# Side-chain replacements in a nanobody against holo-[acyl-carrier-protein] synthase

The binder covers a patch of helices, loops and strands on bacterial holo-[acyl-carrier-protein] synthase, where aromatic and aliphatic side chains lie among charged ones. All structures and binding effects here are computed estimates that only experiments could confirm.

Target sequence: MTRQVRGIGVDVVDLARFAETLERTPGIRERLFTGDERDLPLESLAGRFAAKEALVKALRGSHGLSWTDVEVVVDDRGAPSFRLFGPARDRCDQLGVTALHLSISHDTTVATAFVVAEEG

Starting nanobody: QWQLVESGGGLVQAGGSLRLSCTASGFTVGDAVMGWYRQTAGNEREWVAFIKFFDRTDYADSVKGRFTISRDNAKNTVYLQMNSLKPEDTAVYYCAATFGMALEPAGDMEYWGQGTPVTVSS

Computed backbone of the complex, before any changes:
């Protein structure tokens, strides 16, 4: 098995502007986040949005993915990863993606996410 | 509830410029991916430009360097500045918006304006 990098993506989100978006636009929280995600604190939501944007960049396009078919989960150590539901899983399989790696960081005013997609 | 209203279209000579405007009501343009599309008779709508969170922009190859998308959040308006116009730019131009993932033009926009016609004569 030969593993290769298919792509990488990075995204940066301004926390204050993200908070304004959530407050001003009814229903956007439900559009962007799964049920398990949508009640998380602001910084966590911004990081998840950045992660989903970075994923699309790593895949070089949305490929029919929707925001709620992709979920960010964390393990006991706080390490984030993607959980993909039906249509999103199918799309990644069709693209030949064999692994997704995710890192999220945030500080004072921004959240950032970095994604590596592997194939092979 | 949601409306997008385009304006600024018209007749212009090749080499000229126009600025299209798109004013939104019912949502804030800064909270969505906003885009411009164009359509000629008998063809599918063609993506022209996106403006995303944090004023991130992307353009179709056919318009790069000539067109600029921007927005003014205070006026809730998105602009398309079209310079160095060519007869091939003749189309009906549509403003569009989505809250979804729109990093590829293949994704459909959720909300559309009525369109504003642009004619570029030689």
């Amino acid at each position: 098995m030969t593993r290769q990098v298919r792509g990488i993506g990075v995204d940066v989100v301004d926390l204050a502007r993200f908070a304004e978006t959530l407050e001003r636009t009814p229903g956007i929280r439900e559009r962007l986040f799964t049920g398990d995600e949508r009640d998380l604190p602001l910084e966590s939501l911004a990081g998840r949005f950045a992660a989903k944007e970075a994923l699309v960049k790593a895949l070089r396009g949305s490929h029919g993915l929707s925001w709620t078919d992709v979920e960010v989960v964390v393990d006991d150590r706080g390490a984030p990863s993607f959980r993909l539901f039906g249509p999103a899983r199918d799309r990644c399989d069709q693209l030949g993606v064999t692994a997704l790696h995710l890192s999220i960081s945030h500080d004072t005013t921004v959240a950032t996410a970095f994604v590596v997609a592997e194939e092979g | 509830q949601w409306q997008l209203v385009e304006s600024g279209g018209g007749l212009v000579q090749a080499g000229g410029s126009l600025r299209l405007s798109c004013t939104a009501s019912g949502f804030t343009v800064g909270d969505a991916v906003m885009g411009w599309y164009r359509q000629t008779a008998g063809n599918e709508r063609e993506w022209v430009a996106f403006i995303k969170f944090f004023d991130r922009t992307d353009y179709a190859d056919s318009v790069k360097g000539r067109f600029t998308i921007s927005r003014d959040n205070a006026k809730n308006t998105v602009y398309l500045q079209m310079n160095s116009l060519k007869p091939e730019d003749t189309a009906v131009y549509y403003c569009a918006a989505t809250f979804g993932m729109a990093l590829e033009p293949a994704g459909d926009m959720e909300y559309w304006g009525q369109g504003t016609p642009v004619t570029v004569s030689s």

Numbering runs sequentially along each chain, not by an antibody scheme. Each candidate carries several replacements in the binder's recognition loops (CDR1 to CDR3) and is compared with the incumbent, the best design so far.

## Phenylalanine 54 to isoleucine, leucine 103 to histidine, tyrosine 111 to isoleucine

The predicted consequence of these replacements is stronger binding. In CDR2, Phe54 rests against target Asp14 and Arg17, whereas Ile54 meets target Phe18, Thr21 and Phe49 and makes a backbone hydrogen bond with Arg17. These less polar neighbors plausibly suit a hydrophobic side chain. In CDR3, His103 adds contact with target Gly61, while Ile111 has no lasting partner. All three carry forward.

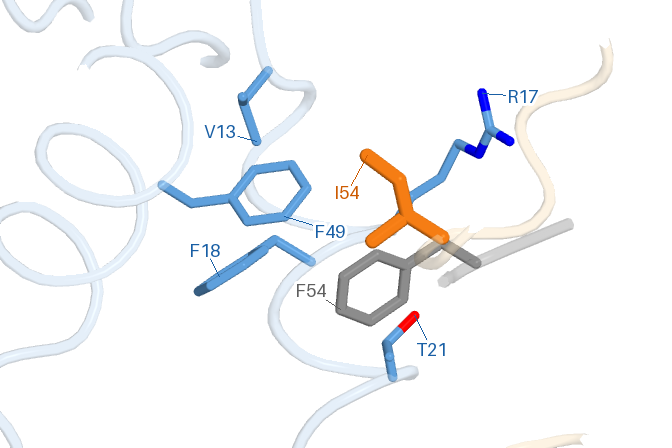
Phenylalanine 54 to isoleucine near target Arg17, Phe18 and Phe49, with the old binder laid onto the new pose (old side chain gray, new orange, target blue). Dashes in these pictures mark polar contacts in a single prediction; the discussion ignores those that don't recur across predictions.

## Aspartate 31 to threonine, arginine 56 to valine, glutamate 104 to tryptophan

This variant is predicted to bind about as well as the incumbent, which stays. In CDR1, Thr31 gains hydrogen bonds with target Arg31. Val56 gives up arginine's salt bridges to target Asp11 and Glu53, although binder Lys52 now pairs with Glu53. Trp104 only grazes the surface. Gains and losses may cancel.

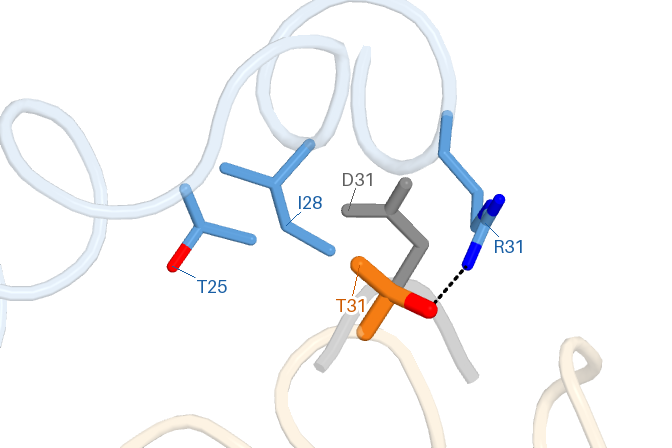
Aspartate 31 to threonine beside target Thr25, Ile28 and Arg31.

## Phenylalanine 53 to tyrosine, arginine 56 to tyrosine, phenylalanine 99 to tryptophan

The computed effect on binding is strongly unfavorable. In the incumbent, Phe53 of CDR2 sits among hydrophobic target residues Ile28, Leu32, Phe49 and Trp67, Arg56 supplies salt bridges, and Phe99 leans on target Arg31. The candidate cannot be placed reliably on the target, so no new contacts explain the drop.

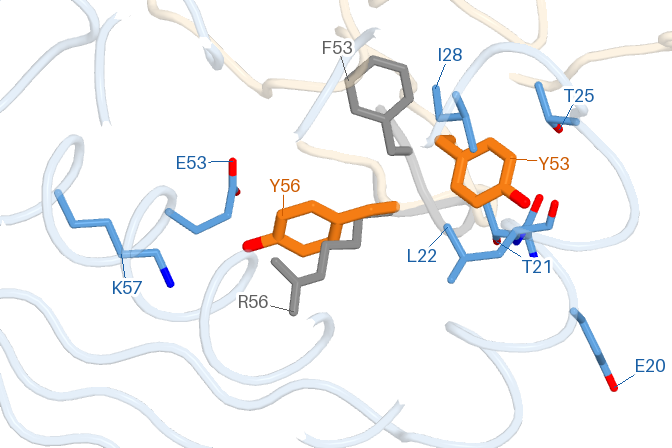
Phenylalanine 53 and arginine 56 to tyrosine, laid onto the earlier design's pose near target Ile28, Glu53 and Lys57.

## Aspartate 31 to leucine, valine 33 to tyrosine, histidine 103 to leucine

Carrying these replacements, the nanobody is expected to bind much more strongly than the incumbent. Where Asp31 only brushes the surface, Leu31 settles against target Thr25, Gly27 and Ile28. Val33 has no stable partner, but the longer Tyr33 reaches target Trp67 and hydrogen-bonds to target Glu53. The restored Leu103 lies against target Lys57, Arg60 and Gly61, and binder Lys52 gains a salt bridge to Glu53. Fuller engagement of CDR1 is a likely explanation, though no replacement is tested alone. This candidate becomes the incumbent.

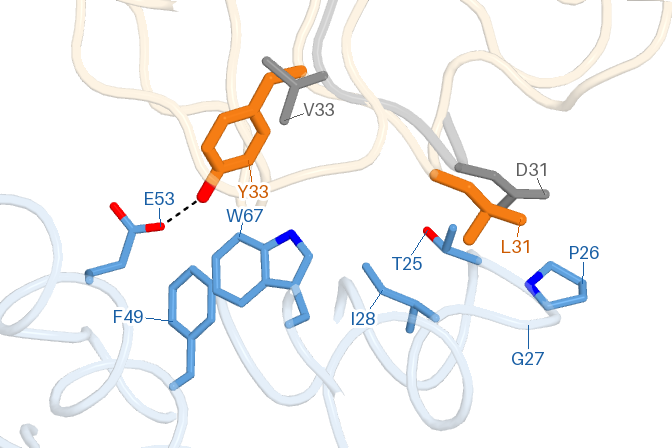
Aspartate 31 to leucine and valine 33 to tyrosine, with target Thr25, Ile28, Glu53 and Trp67.

## Isoleucine 54 to phenylalanine, aspartate 55 to glycine

Modeling suggests that the binder loses much of its affinity. Phe54 still touches target Phe18 and Thr21 and adds Phe49, but both replaced positions lose their backbone hydrogen bonds with target Arg17. A bulkier ring beside a flexible glycine may unsettle CDR2.

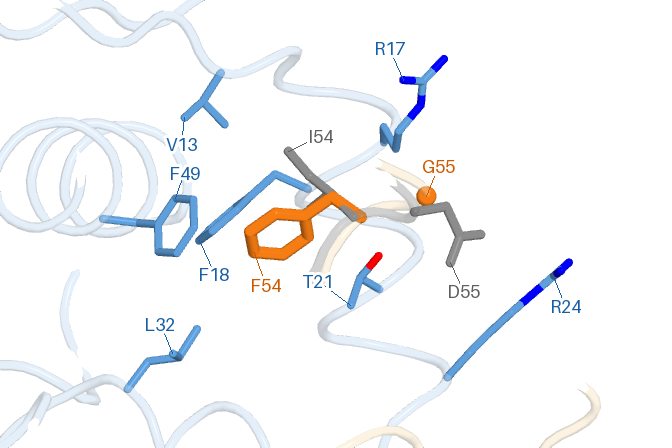
Isoleucine 54 to phenylalanine and aspartate 55 to glycine near target Arg17, Phe18 and Phe49.

## Isoleucine 54 to glutamate, aspartate 55 to glutamine

The predicted consequence is greatly weakened binding. Glu54 exchanges target Phe18 and Thr21 for Phe49, probably a poor neighbor for a carboxylate. Both backbone hydrogen bonds with target Arg17 disappear, as does the bridge from binder Arg56 to target Glu53.

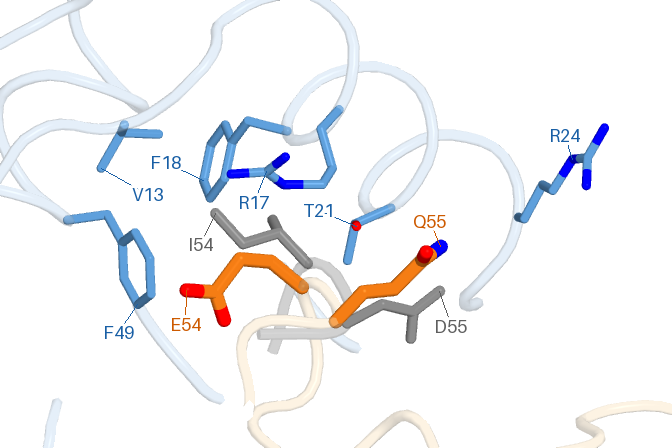
Isoleucine 54 to glutamate and aspartate 55 to glutamine near target Arg17, Phe18 and Phe49.

## Phenylalanine 99 to glutamate, proline 105 to glycine

This variant is predicted to bind the target better. Like Phe99, Glu99 lies along target Arg31, but it adds a salt bridge there and a backbone hydrogen bond with target Trp67. Matching the arginine's charge plausibly helps. Gly105 has no lasting contact, yet may let CDR3 adjust, since binder Asp108 now engages target Gly61 and Ser62. Both replacements are kept.

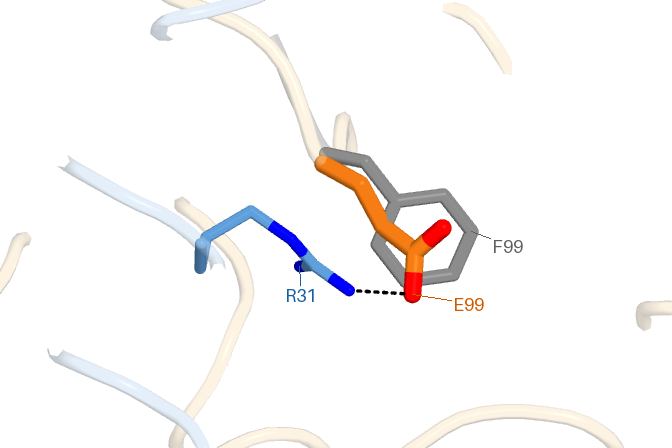
Phenylalanine 99 to glutamate beside target Arg31.

## Tyrosine 33 to threonine, arginine 56 to asparagine

For target binding, this pair is computed to be unfavorable. Thr33 loses tyrosine's contacts with target Glu53 and Trp67. Asn56, short and neutral, forfeits the bridges to target Asp11 and Glu53 and a hydrogen bond to the target's Val12 backbone. Both new side chains seem too short for these partners.

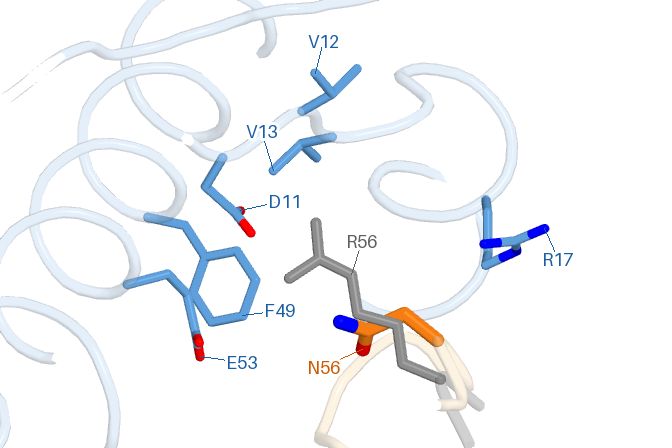
Arginine 56 to asparagine near target Asp11, Val12, Arg17 and Glu53.

## Phenylalanine 53 to proline, aspartate 55 to serine, aspartate 108 to glutamate

With these replacements, the binder is expected to be far weaker than the incumbent. Pro53 largely vacates the hydrophobic patch that phenylalanine fills. Ser55 loses the salt bridge that Asp55 makes with target Arg24 in this incumbent. Glu108 keeps its contacts with target Gly61 and Ser62 and adds one with His63, so the damage probably lies in CDR2.

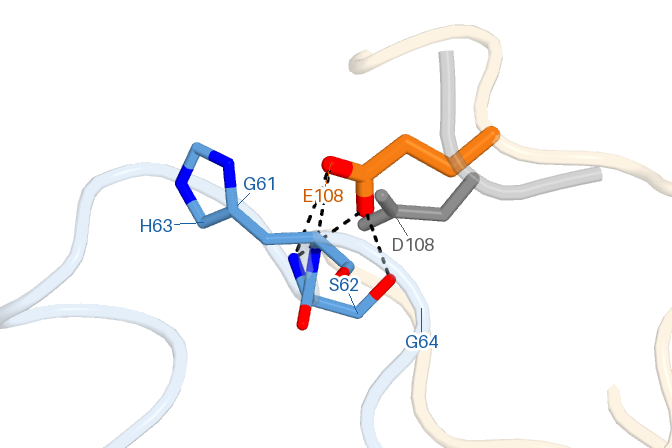
Aspartate 108 to glutamate beside target Gly61, Ser62 and His63.

## Phenylalanine 53 to tyrosine, glycine 107 to leucine

Modeling suggests a loss of affinity. Tyr53 keeps phenylalanine's hydrophobic neighbors, where its hydroxyl may be costly to bury. Position 107 has no stable contact either way, but leucine could restrict CDR3. The binder also loses the Asp55 bridge to target Arg24 and the snug fit of Asp108 against the target loop.

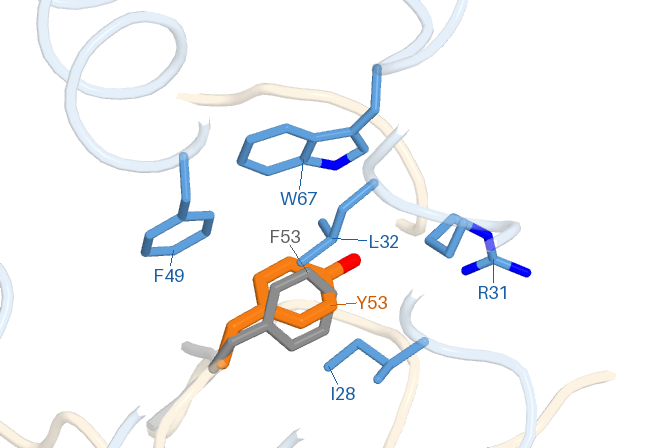
Phenylalanine 53 to tyrosine among target Ile28, Leu32, Phe49 and Trp67.

## Aspartate 55 to glycine, glutamate 99 to lysine, aspartate 108 to glutamate

The computed consequence is sharply weakened binding. Gly55 cannot pair with target Arg24, and Lys99 stays against target Arg31 with its charge reversed. Glu108 preserves aspartate's contacts, which points to the lost salt bridges as the likelier cause.

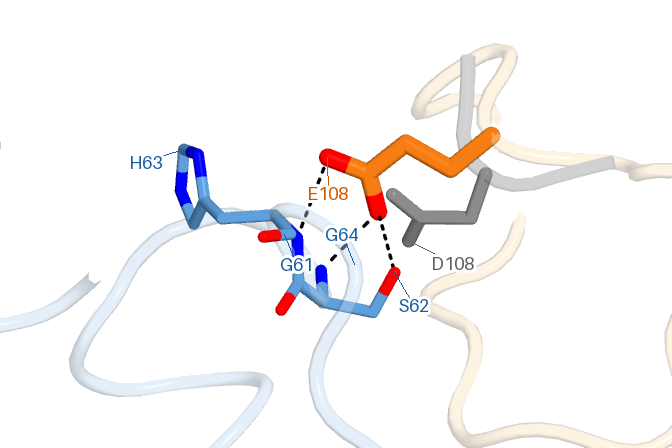
Aspartate 108 to glutamate along the target loop from Gly61 to Gly64.

## Tyrosine 33 to lysine, aspartate 55 to glutamate, alanine 106 to leucine

This variant is predicted to bind the target worse. Lys33 retains contact with target Trp67 and bridges to target Glu53, but binder Lys52 and Arg56 lose their own bridges there, suggesting competition for one carboxylate. Glu55 loses target Arg24 despite keeping its charge. Leu106, like alanine, merely skims the surface.

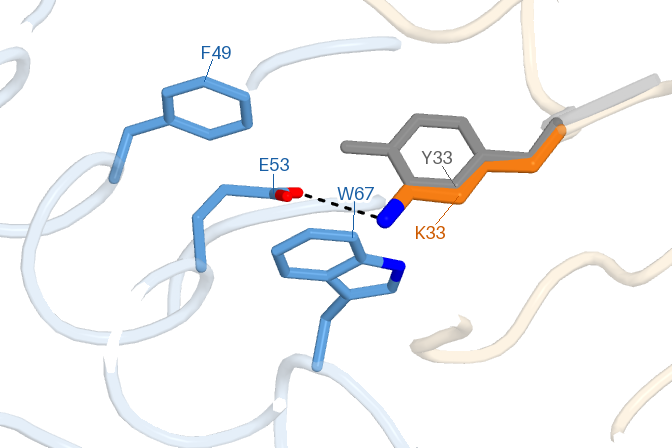
Tyrosine 33 to lysine near target Phe49, Glu53 and Trp67.

## Isoleucine 54 to phenylalanine, glycine 105 to proline, isoleucine 111 to tyrosine

Restoring these starting residues is modeled as unfavorable for binding. Phe54 touches more of the target, including Thr21, Leu22 and Phe49, but the backbone hydrogen bond with target Arg17 and the neighboring bridge to target Arg24 vanish. Extra packing may not repay those losses. Positions 105 and 111 remain without stable partners, though indirect effects are possible.

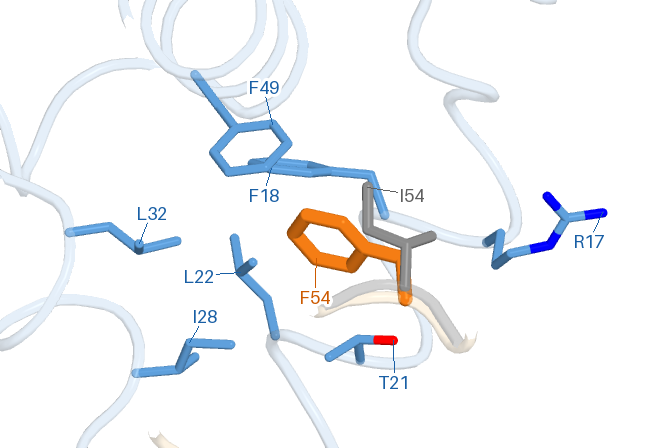
Isoleucine 54 to phenylalanine among target Arg17, Phe18, Leu22 and Phe49.

## Tyrosine 33 to leucine, methionine 101 to leucine

Carrying both leucines, the binder is expected to be weaker than the incumbent. Leu33 loses target Glu53 and Trp67. In CDR3, Leu101 occupies methionine's site among target Lys52, Val56, Leu65, Ser66 and Trp67, but its backbone hydrogen bond moves from Ser62 to Leu65. Binder Glu99 and Asp108 also lose hydrogen bonds, so either replacement could contribute.

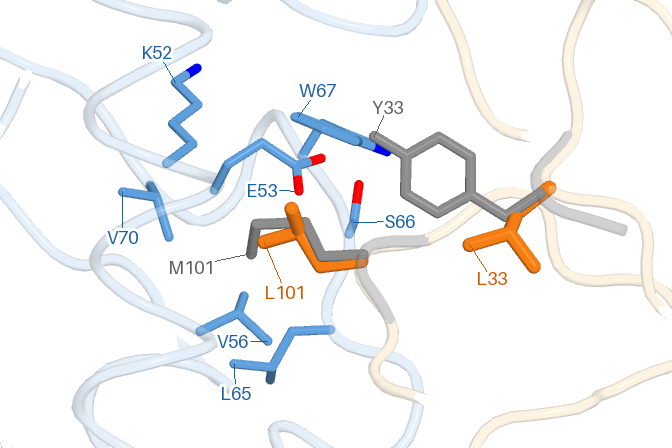
Methionine 101 and tyrosine 33 to leucine, with target Glu53, Val56, Leu65 and Trp67.

## Tyrosine 33 to proline, glycine 100 to leucine, aspartate 108 to asparagine

Modeling suggests that affinity falls steeply. Pro33 loses tyrosine's contacts, and Asn108 lets go of target Gly61 and Ser62. Leu100 touches target Gly64, Leu65 and Ser66, but the backbone hydrogen bonds from binder positions 99 and 100 to target Trp67 are gone. Glycine may allow a closer backbone approach.

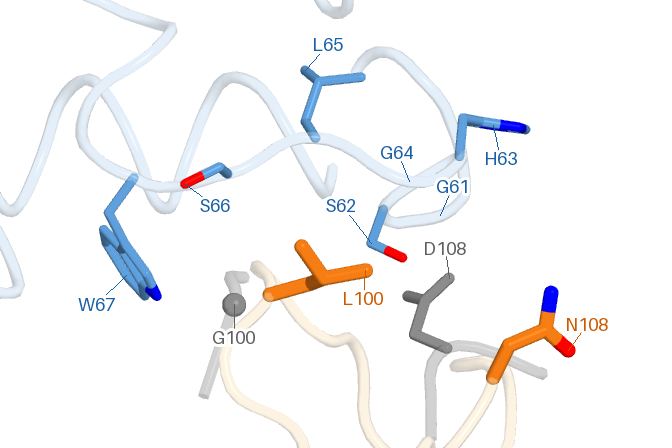
Glycine 100 to leucine and aspartate 108 to asparagine beside target Gly61 through Trp67.

## Leucine 31 to asparagine, isoleucine 54 to asparagine, glycine 107 to aspartate

The predicted consequence is much weaker binding. Asn31 leaves target Thr25, Gly27 and Ile28, touching only Arg31, while Asn54 trades target Arg17 and Phe18 for Thr21. Asp107 finds no partner. Lost hydrophobic packing probably matters, and binder Arg56 and framework Arg71 now approach the like charges of target Arg17 and Arg24, respectively.

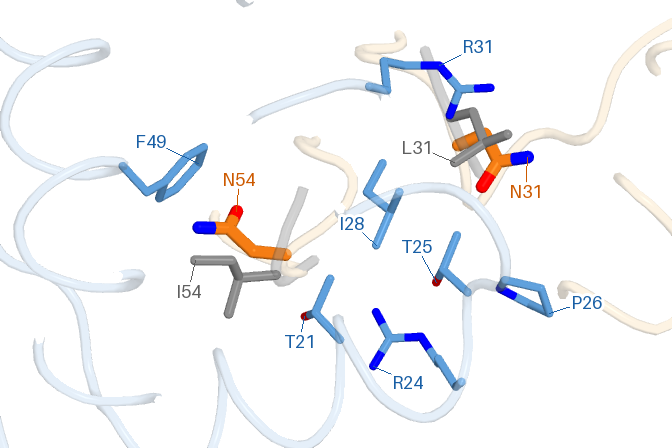
Leucine 31 and isoleucine 54 to asparagine near target Thr21, Thr25, Ile28 and Arg31.

## Isoleucine 54 to phenylalanine, methionine 101 to leucine, alanine 106 to serine

This variant is predicted to bind less well. Phe54 again broadens its packing but lacks the backbone hydrogen bond with target Arg17. It also meets target Phe49, which binder Phe53 loses, hinting that the rings compete. Leu101 keeps most of methionine's contacts, and Ser106 loses only a glancing touch.

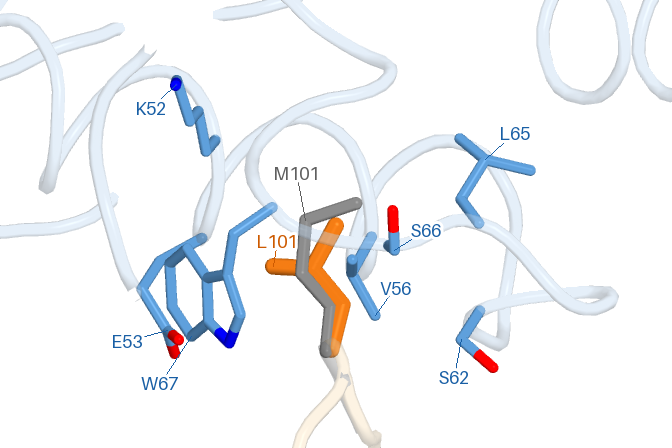
Methionine 101 to leucine among target Lys52, Val56, Leu65 and Trp67.

## What this target wants from a binder

The best design overall is the incumbent formed by phenylalanine 99 to glutamate and proline 105 to glycine. It also carries Leu31, Tyr33, Ile54 and Ile111, and is predicted to bind far better than the start, with a confidently modeled interface.

Final nanobody: QWQLVESGGGLVQAGGSLRLSCTASGFTVGLAYMGWYRQTAGNEREWVAFIKFIDRTDYADSVKGRFTISRDNAKNTVYLQMNSLKPEDTAVYYCAATEGMALEGAGDMEIWGQGTPVTVSS

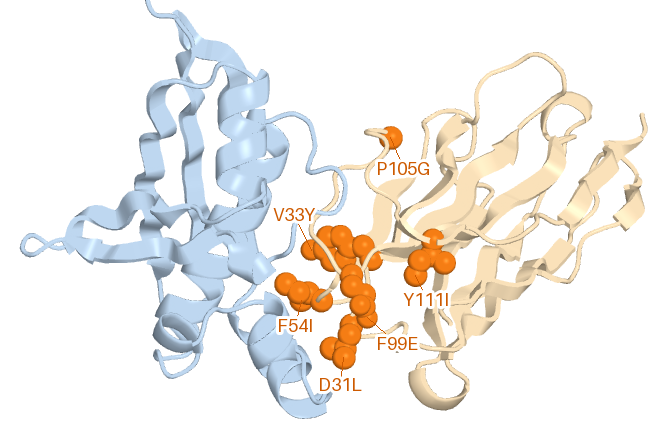
The final complex, with the target pale blue, the binder pale orange and side chains that differ from the start as orange spheres.

Because replacements come in groups, individual preferences are inferences. The predictions favor a hydrophobic center: binder Phe53 against target Ile28, Leu32, Phe49 and Trp67, aliphatic Ile54 against target Phe18, Leu31 against target Ile28, and flexible Met101 beside target Val56 and Leu65, with Leu103 near target Lys57. Binder Tyr33 offers both a ring for target Trp67 and a hydroxyl for target Glu53.

Around this center, they favor complementary charges: binder Asp55 for target Arg24, Glu99 for target Arg31, and binder Lys52 and Arg56 for target Glu53. Arg56 also reaches target Asp11, although one candidate holds level without it. Small Gly100 and acidic Asp108 supply the binder's hydrogen bonds to target Trp67 and Ser62.

The predictions disfavor designs with tyrosine or proline at binder position 53, polar or aromatic residues at 54, substitutes for Tyr33 or Asp55, a positive charge at 99, or bulk at 100. Touching more of the target appears to help little when backbone hydrogen bonds and salt bridges are given up in exchange.